# Designing a nanobody against cellulose synthase operon protein C

Target, cellulose synthase operon protein C from Enterobacteriaceae: MLNLARKKPADAEQVYAYGLYMSGNGQDQAALTHLAALPASQWTDNIRELDTRLRSDQVIAQANRLRDGGQETQAIALLKQAARIRAHSLDAG

Starting nanobody, numbered sequentially along the chain: QVQLQESGGGLVQPGGSLRLSCAASGFTLNLYLMRWYRQAPGEEREFVAFIYRFDDSTNYADSVKGRFTISRDNGKNTLYLQMNSLKPEDTAVYFCVAVDLFYDQSWGQGTQVTVSS

Co-folded model of the target and the binder:
Amino acid sequence: MLNLARKKPADAEQVYAYGLYMSGNGQDQAALTHLAALPASQWTDNIRELDTRLRSDQVIAQANRLRDGGQETQAIALLKQAARIRAHSLDAG
Amino acid sequence: QVQLQESGGGLVQPGGSLRLSCAASGFTLNLYLMRWYRQAPGEEREFVAFIYRFDDSTNYADSVKGRFTISRDNGKNTLYLQMNSLKPEDTAVYFCVAVDLFYDQSWGQGTQVTVSS
Repeated sequence: MLNLARKKPADAEQVYAYGLYMSGNGQDQAALTHLAALPASQWTDNIRELDTRLRSDQVIAQANRLRDGGQETQAIALLKQAARIRAHSLDAG
Repeated sequence: QVQLQESGGGLVQPGGSLRLSCAASGFTLNLYLMRWYRQAPGEEREFVAFIYRFDDSTNYADSVKGRFTISRDNGKNTLYLQMNSLKPEDTAVYFCVAVDLFYDQSWGQGTQVTVSS
């Protein structure tokens, strides 16, 4: 059986592949939680890009729930933060 | 400004239980990825558990699964760590950590847990 503790780059690749699989099956929160379980020192650019997309989508989904529940001011604040998450990650120079 | 204060640590016998609290001020707990870390003397900080923002999706270090439960009370703006079946190797200073939407971290001062007969 493969010992994942001895192959840190393989651990990141497996985490990314499983995160993509979960996201592709509509399990965005499970994907986010799975990515967050990998130590930040092991994050790759692919993981950062996937996390940025899913995290922004999660914040938008929460904002929509707040608006539907009558908390429009809080919803608008979250939508602004979702836009900042995407803008922050597009800082490619 | 985000501020975190842990409490609830103490001396307990093996097999005992403790509940740690982390009182938050200056922010709404639900907006953050909340984590517990611990550090034994002479060792690096070790991840214990996290609870993700907006829902109660959680993750645990293998060494604490089934024994520890992370939770939060958004009405009291407080994070908890219920620690059951405590072992001597759980002895450490426990820190709560708030990770915002941009991954900036805020750390508490820590609370000591000592498991000894």

All structures and binding effects described here come from computation, not measurement.

## CDR2 and the target's helices

Problem: Is F50Y/F54I something I'd regret ordering?

Solution: Probably; predicted binding gets far worse. In the starting binder, Phe50 rests against target Thr33, Ala36 and Ala37, while Phe54 meets target Gln58, Val59 and Gln62. The variant cannot be placed reliably on the target. An added hydroxyl may suit the alanine patch poorly, or isoleucine may cover too little surface.

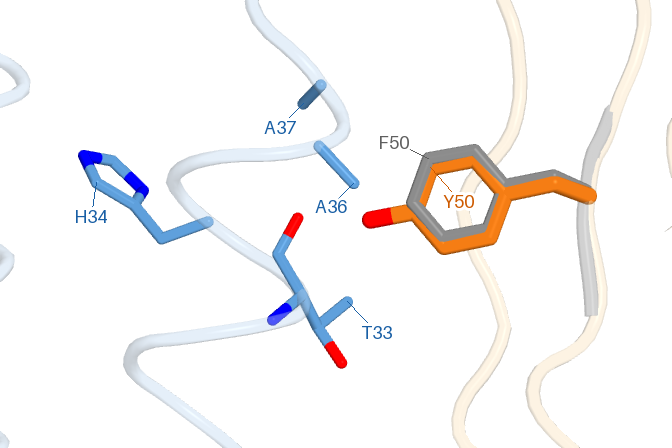
F50Y laid onto the earlier pose near target Thr33, Ala36 and Ala37, with the old side chain gray, the new one orange and target residues blue. The close-ups each come from a single predicted structure, whose polar contacts are dashed; only those that persist from model to model count as bonds in the text.

Problem: Is Y52Q/F54H an improvement over the starting design?

Solution: No, it is a large predicted step backward. Binder Tyr52 lies against target Leu32, Ala36 and Gln58. Making both it and Phe54 smaller and more polar may weaken CDR2's packing, though no dependable bound structure emerges to show this.

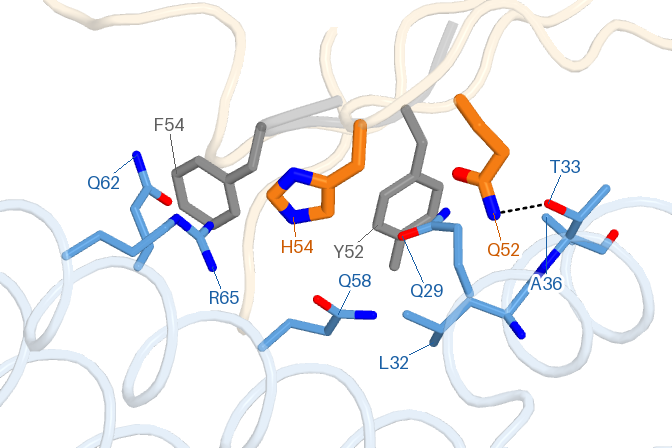
Y52Q/F54H with target Leu32, Ala36, Gln58 and Gln62.

Problem: What is the impact of R35Y/R53Y on binding strength?

Solution: Computed binding strength falls sharply. Binder Arg35, in CDR1, only grazes target Ala36, and binder Arg53, in CDR2, sits near the similarly positive target Arg55. Removing that repulsion sounds helpful, yet the variant finds no convincing position. Either arginine may matter more than its contacts suggest.

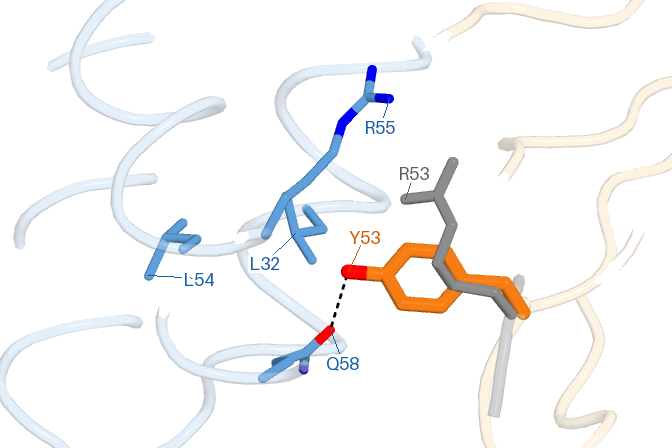
R53Y with target Leu32, Leu54, Arg55 and Gln58.

## CDR3 and CDR1

Problem: Would I regret ordering L101Y/Y103N?

Solution: Probably; modelled binding is much poorer. In CDR3, Leu101 hydrogen-bonds through backbone to target Arg55 and nestles against Val59, Gln81 and Ile85. Binder Tyr103 leans on target Trp43 and Arg55 and hydrogen-bonds to Asp51. The variant's placement is uncertain; crowding at 101 or lost reach at 103 could be responsible.

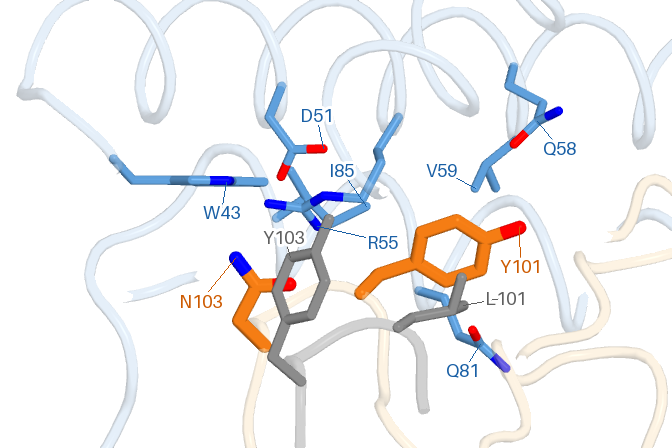
L101Y/Y103N with target Trp43, Asp51, Arg55, Val59 and Ile85.

Problem: Does R35F improve on the starting design?

Solution: No, it is predicted to be a major setback. The binder loses its well-defined placement, which Arg35's faint contact with target Ala36 does not explain. Both designs with a ring here fare badly, suggesting that the position needs arginine's flexibility or polarity.

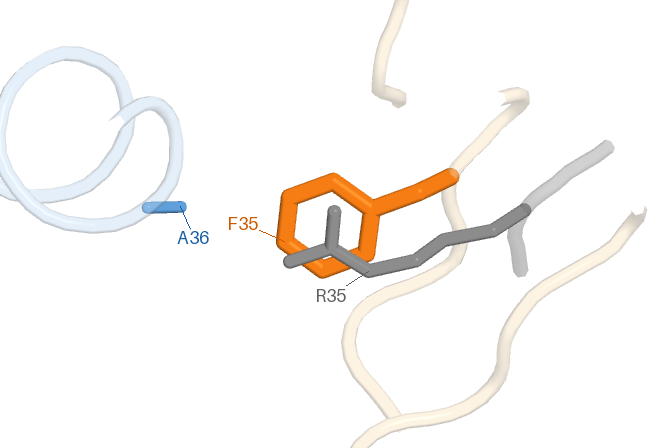
R35F beside target Ala36.

Problem: How does L31F affect binding strength?

Solution: Predicted binding strength increases. Binder Leu31, in CDR1, hardly reaches target Leu78, whereas phenylalanine settles against it. The larger hydrophobic side chain plausibly closes a gap, although binder Leu101 loses contact with target Ile85. L31F is carried forward.

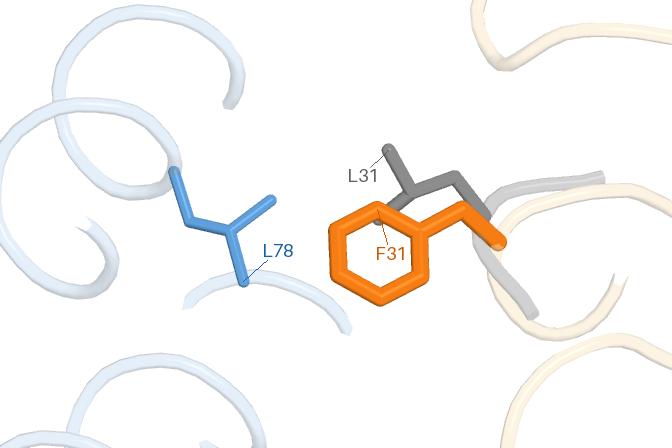
L31F beside target Leu78.

Problem: Is F31E a mutation I'd regret ordering?

Solution: Probably; expected binding drops steeply from the best design so far. Glutamate replaces the ring resting on target Leu78, and no reliable complex results. A charged group is probably a poor partner for that nonpolar side chain.

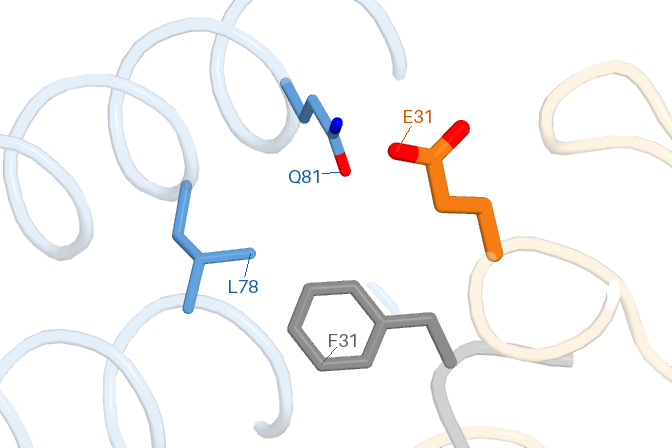
F31E with target Leu78 and Gln81.

Problem: Is L101I/F102Y an improvement over the best design so far?

Solution: No, it is a long step backward in the predictions. Binder Leu101 contacts target Arg55, Val59 and Gln81, while Phe102 lies along target Arg84, Ile85 and His88. These conservative mutations leave the binding arrangement unresolved, so this surface may be sensitive to altered branching, an extra hydroxyl or both.

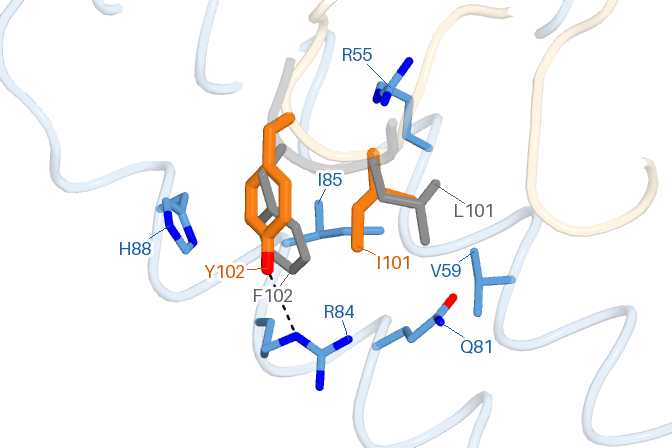
L101I/F102Y with target Val59, Gln81, Arg84, Ile85 and His88.

## Around target Gln29, Ala36 and Leu78

Problem: What does D55T do to binding strength?

Solution: Computed binding strength rises. In CDR2, threonine touches target Gln29 just as aspartate does, but its neighbors adjust. Binder Tyr52 now reaches Gln29 too, and binder Ser57 trades packing against target Thr33 for a hydrogen bond to it. A small neutral residue may let the loop seat better. D55T is kept alongside L31F.

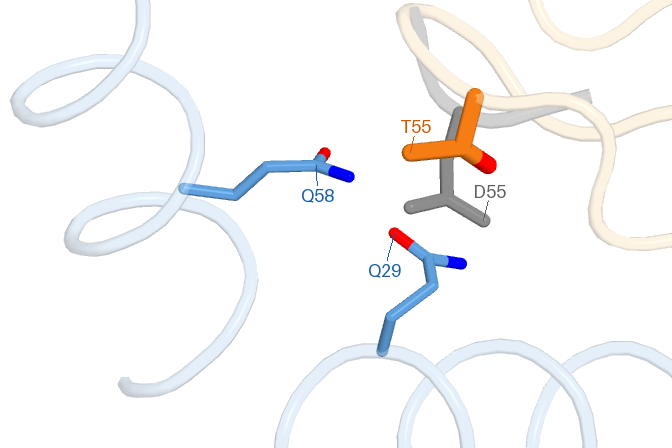
D55T with target Gln29 and Gln58.

Problem: Would I be sorry to have ordered F31T/F54L?

Solution: Probably; predicted binding is far weaker. Binder Phe31 now touches target Gln74 and Leu78, and Phe54 covers target Gln58, Val59 and Gln62. Without these rings the binder has no trustworthy placement. Lost packing is a likely cause, but the mutations' shares cannot be separated.

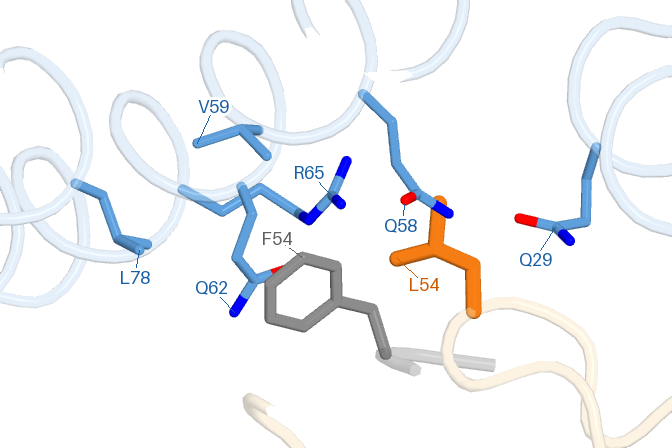
F54L laid onto the earlier pose near target Gln58, Val59 and Gln62.

Problem: Does L33D improve on the best design so far?

Solution: No, modelled binding deteriorates greatly. Binder Leu33, in CDR1, merely brushes target Ala36, yet the aspartate variant cannot be positioned with confidence. That contact explains little; perhaps leucine supports the neighboring loops, or a charge is costly to bury here.

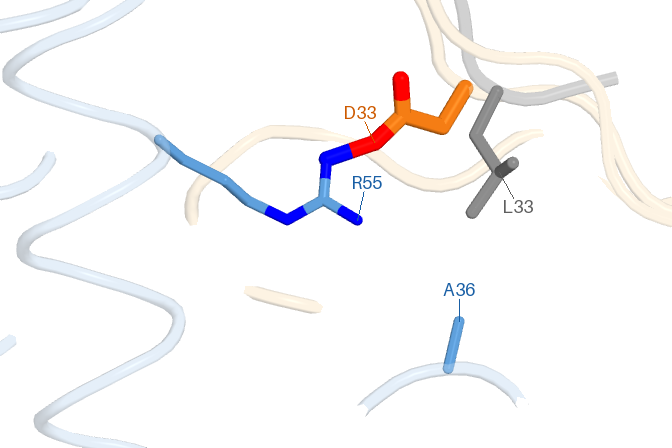
L33D with target Ala36 and Arg55.

Problem: What is the effect of F50M on binding strength?

Solution: Expected binding strength decreases greatly. Methionine touches the same target residues as phenylalanine, Thr33, Ala36 and Ala37, so the contacts alone do not explain the loss. A rigid, flat ring may fit these small helical residues better than a flexible chain.

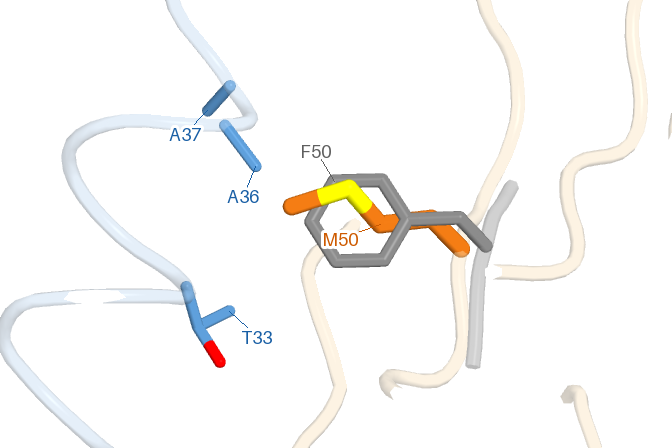
F50M with target Thr33, Ala36 and Ala37.

## Around target Asp51, Arg55 and Arg84

Problem: Is F31T/Y103R something I'd regret ordering?

Solution: Not really; predicted binding is about unchanged. Binder Thr31 gives up the contacts with target Gln74 and Leu78. Binder Arg103 still meets target Trp43 and forms a salt bridge with Asp51, but brings positive charge near Arg55. Gains and losses may cancel, and neither mutation is kept.

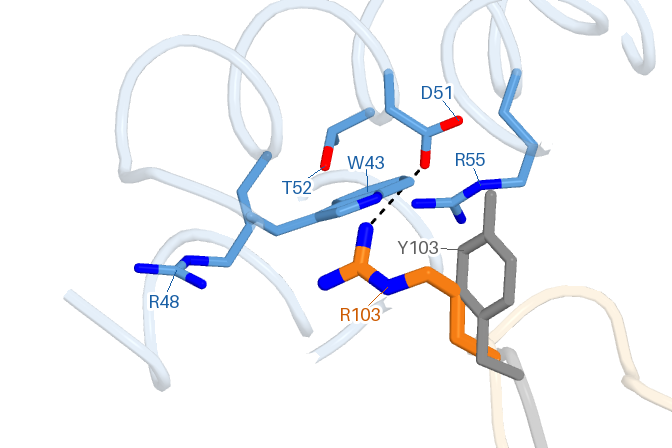
Y103R with target Trp43, Asp51 and Arg55.

Problem: Is T55Y/F102E better than the best design so far?

Solution: No, it is a large computed step backward. Binder Glu102 forms a salt bridge with target Arg84 but loses the ring's packing on Arg84, Ile85 and His88. Binder Tyr55 reaches target Gln58 as well as Gln29. Meanwhile, Ser57's hydrogen bond to target Thr33 reverts to packing, and Tyr103 stops packing against target Asp51. The charge pair may not repay the lost nonpolar contact, or bulk at 55 may disturb CDR2.

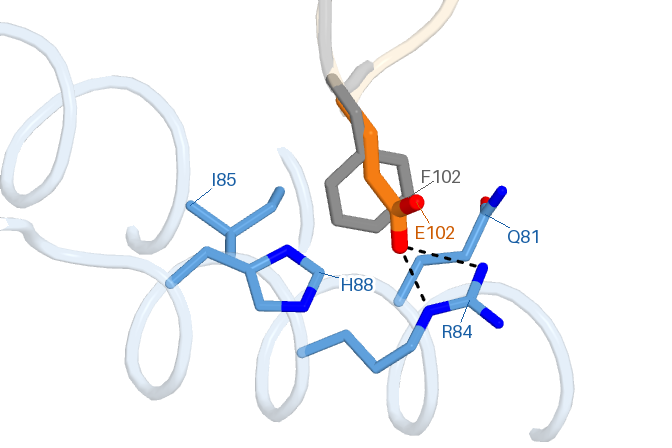
F102E with target Gln81, Arg84, Ile85 and His88.

Problem: How does T55S/Y103H change binding strength?

Solution: Modelled binding strength increases. Binder His103 loses tyrosine's contact with target Trp43 but hydrogen-bonds to both Asp51 and Arg55, still resting against the latter. Binder Ser55 stays on target Gln29. Elsewhere, Arg53 gains a backbone hydrogen bond to target Gln58, and Phe54 leaves target Val59. A compact polar ring may suit the charged patch, though serine could also contribute. Both mutations are carried forward.

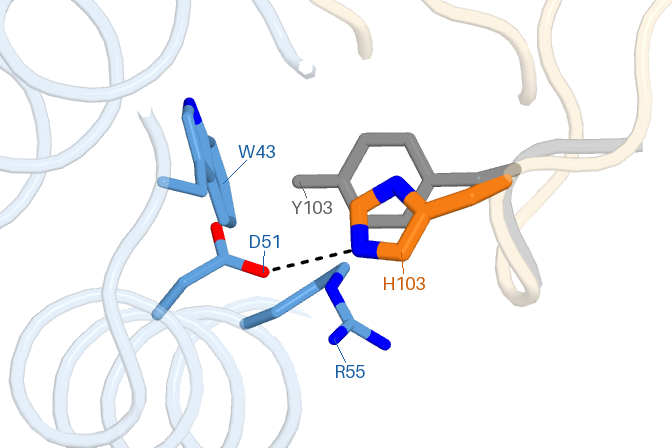
Y103H with target Trp43, Asp51 and Arg55.

## The CDR2 face and the edge of CDR3

Problem: Would I regret ordering R53W?

Solution: Probably; predicted binding gets much worse. Tryptophan removes the charge near target Arg55 but makes no lasting contact, and the backbone bond to Gln58 disappears. The binder shifts, separating its Tyr52, Phe54 and Ser55 from target Gln58, Gln62 and Gln29, respectively. Arginine seems to help hold CDR2 in place despite its charge.

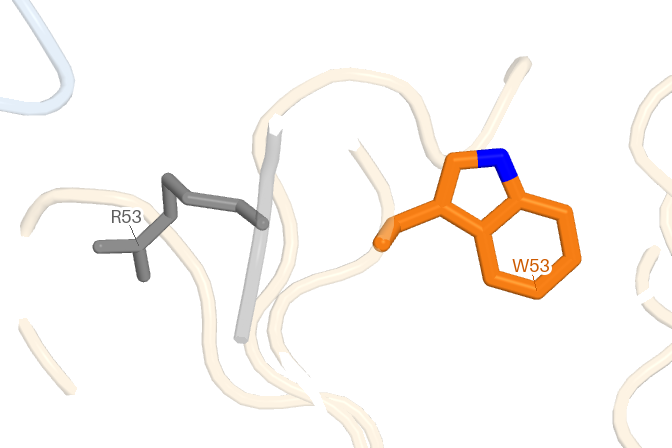
R53W with the old binder laid onto the new pose and no target residue close enough to draw.

Problem: Is F50W/S57D an improvement over the best design so far?

Solution: No, computed binding falls far behind. Binder Trp50 keeps the contacts with target Thr33, Ala36 and Ala37, but Asp57 leaves target Gln29 and touches Thr33 without hydrogen bonding. Binder Arg35 loses a hydrogen bond to target Ala36's backbone, and Tyr52 and Arg53 let go of target Gln58. New contacts, from Tyr52 to target Thr33 and Ser55 to target Gln29, apparently do not compensate. Either the bulk or the charge may unseat the loop.

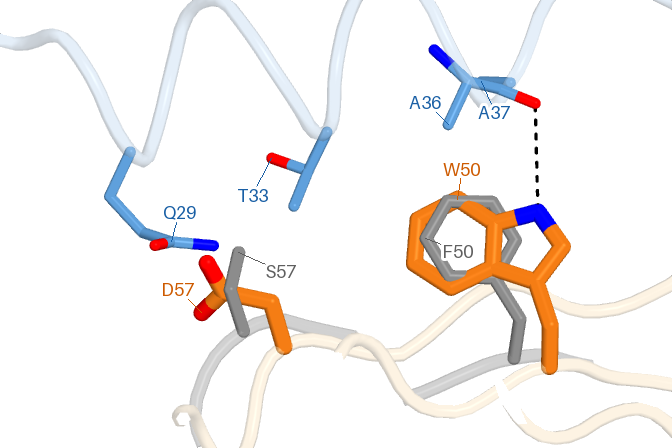
F50W/S57D with target Gln29, Thr33, Ala36 and Ala37.

Problem: What impact does D104K have on binding strength?

Solution: Predicted binding strength is essentially unaffected. Neither aspartate nor lysine at this CDR3 position keeps in contact with the target, which probably explains why reversing the charge matters so little. The mutation is not kept.

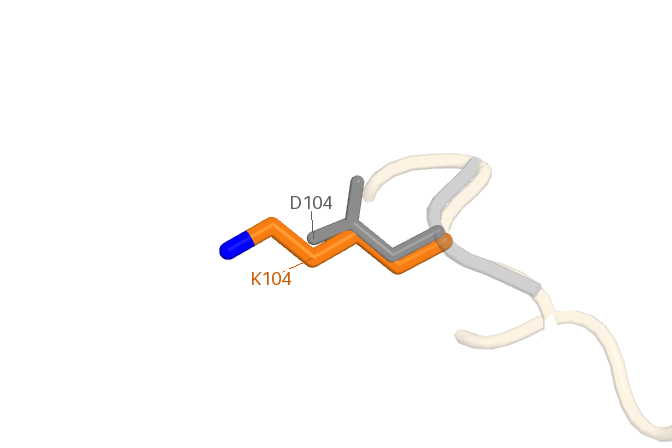
D104K, with no target residue close enough to draw.

## The whole interface

The best design overall carries L31F/D55S/Y103H. Its interface is modelled with confidence, and it is predicted to bind far better than the starting nanobody.

Final sequence: QVQLQESGGGLVQPGGSLRLSCAASGFTLNFYLMRWYRQAPGEEREFVAFIYRFSDSTNYADSVKGRFTISRDNGKNTLYLQMNSLKPEDTAVYFCVAVDLFHDQSWGQGTQVTVSS

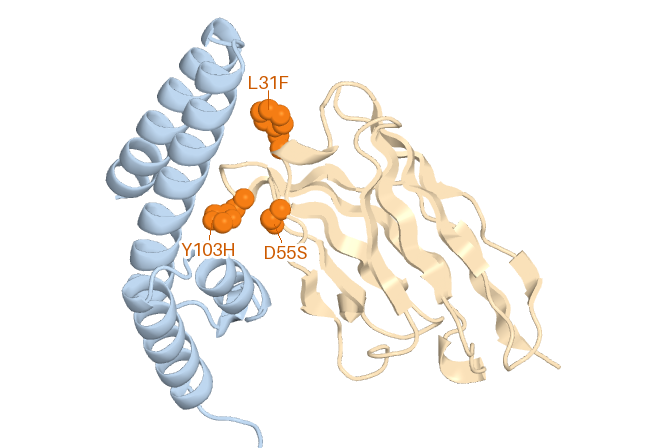
The final complex, with the target pale blue, the binder pale orange and the side chains of L31F/D55S/Y103H as orange spheres.

The predictions favor a binder that lays aromatic and nonpolar side chains along the target's helices. In CDR2, that means Phe50 on target Thr33, Ala36 and Ala37, Tyr52 on target Gln29, Leu32, Ala36 and Gln58, and Phe54 on target Gln58 and Gln62. In CDR3, Leu101 and Phe102 together cover target Val59, Gln81, Arg84, Ile85 and His88. In CDR1, Phe31 reaches target Leu78. Single mutations support the choices at 31 and 50, while the others rest on paired changes.

Around this packing, the predictions favor well-placed polar groups: a small neutral residue at binder position 55 beside target Gln29, Ser57 bonding to target Thr33, and a side chain at 103 that engages target Asp51, with histidine also bonding to Arg55. Binder Arg35 and Arg53 are best retained.

They disfavor aromatic replacements for those arginines, negative charge at binder positions 31 and 33, and substitutions for Phe50. Gaining a salt bridge or removing a repulsion does not by itself ensure better predicted binding when the surrounding packing is lost.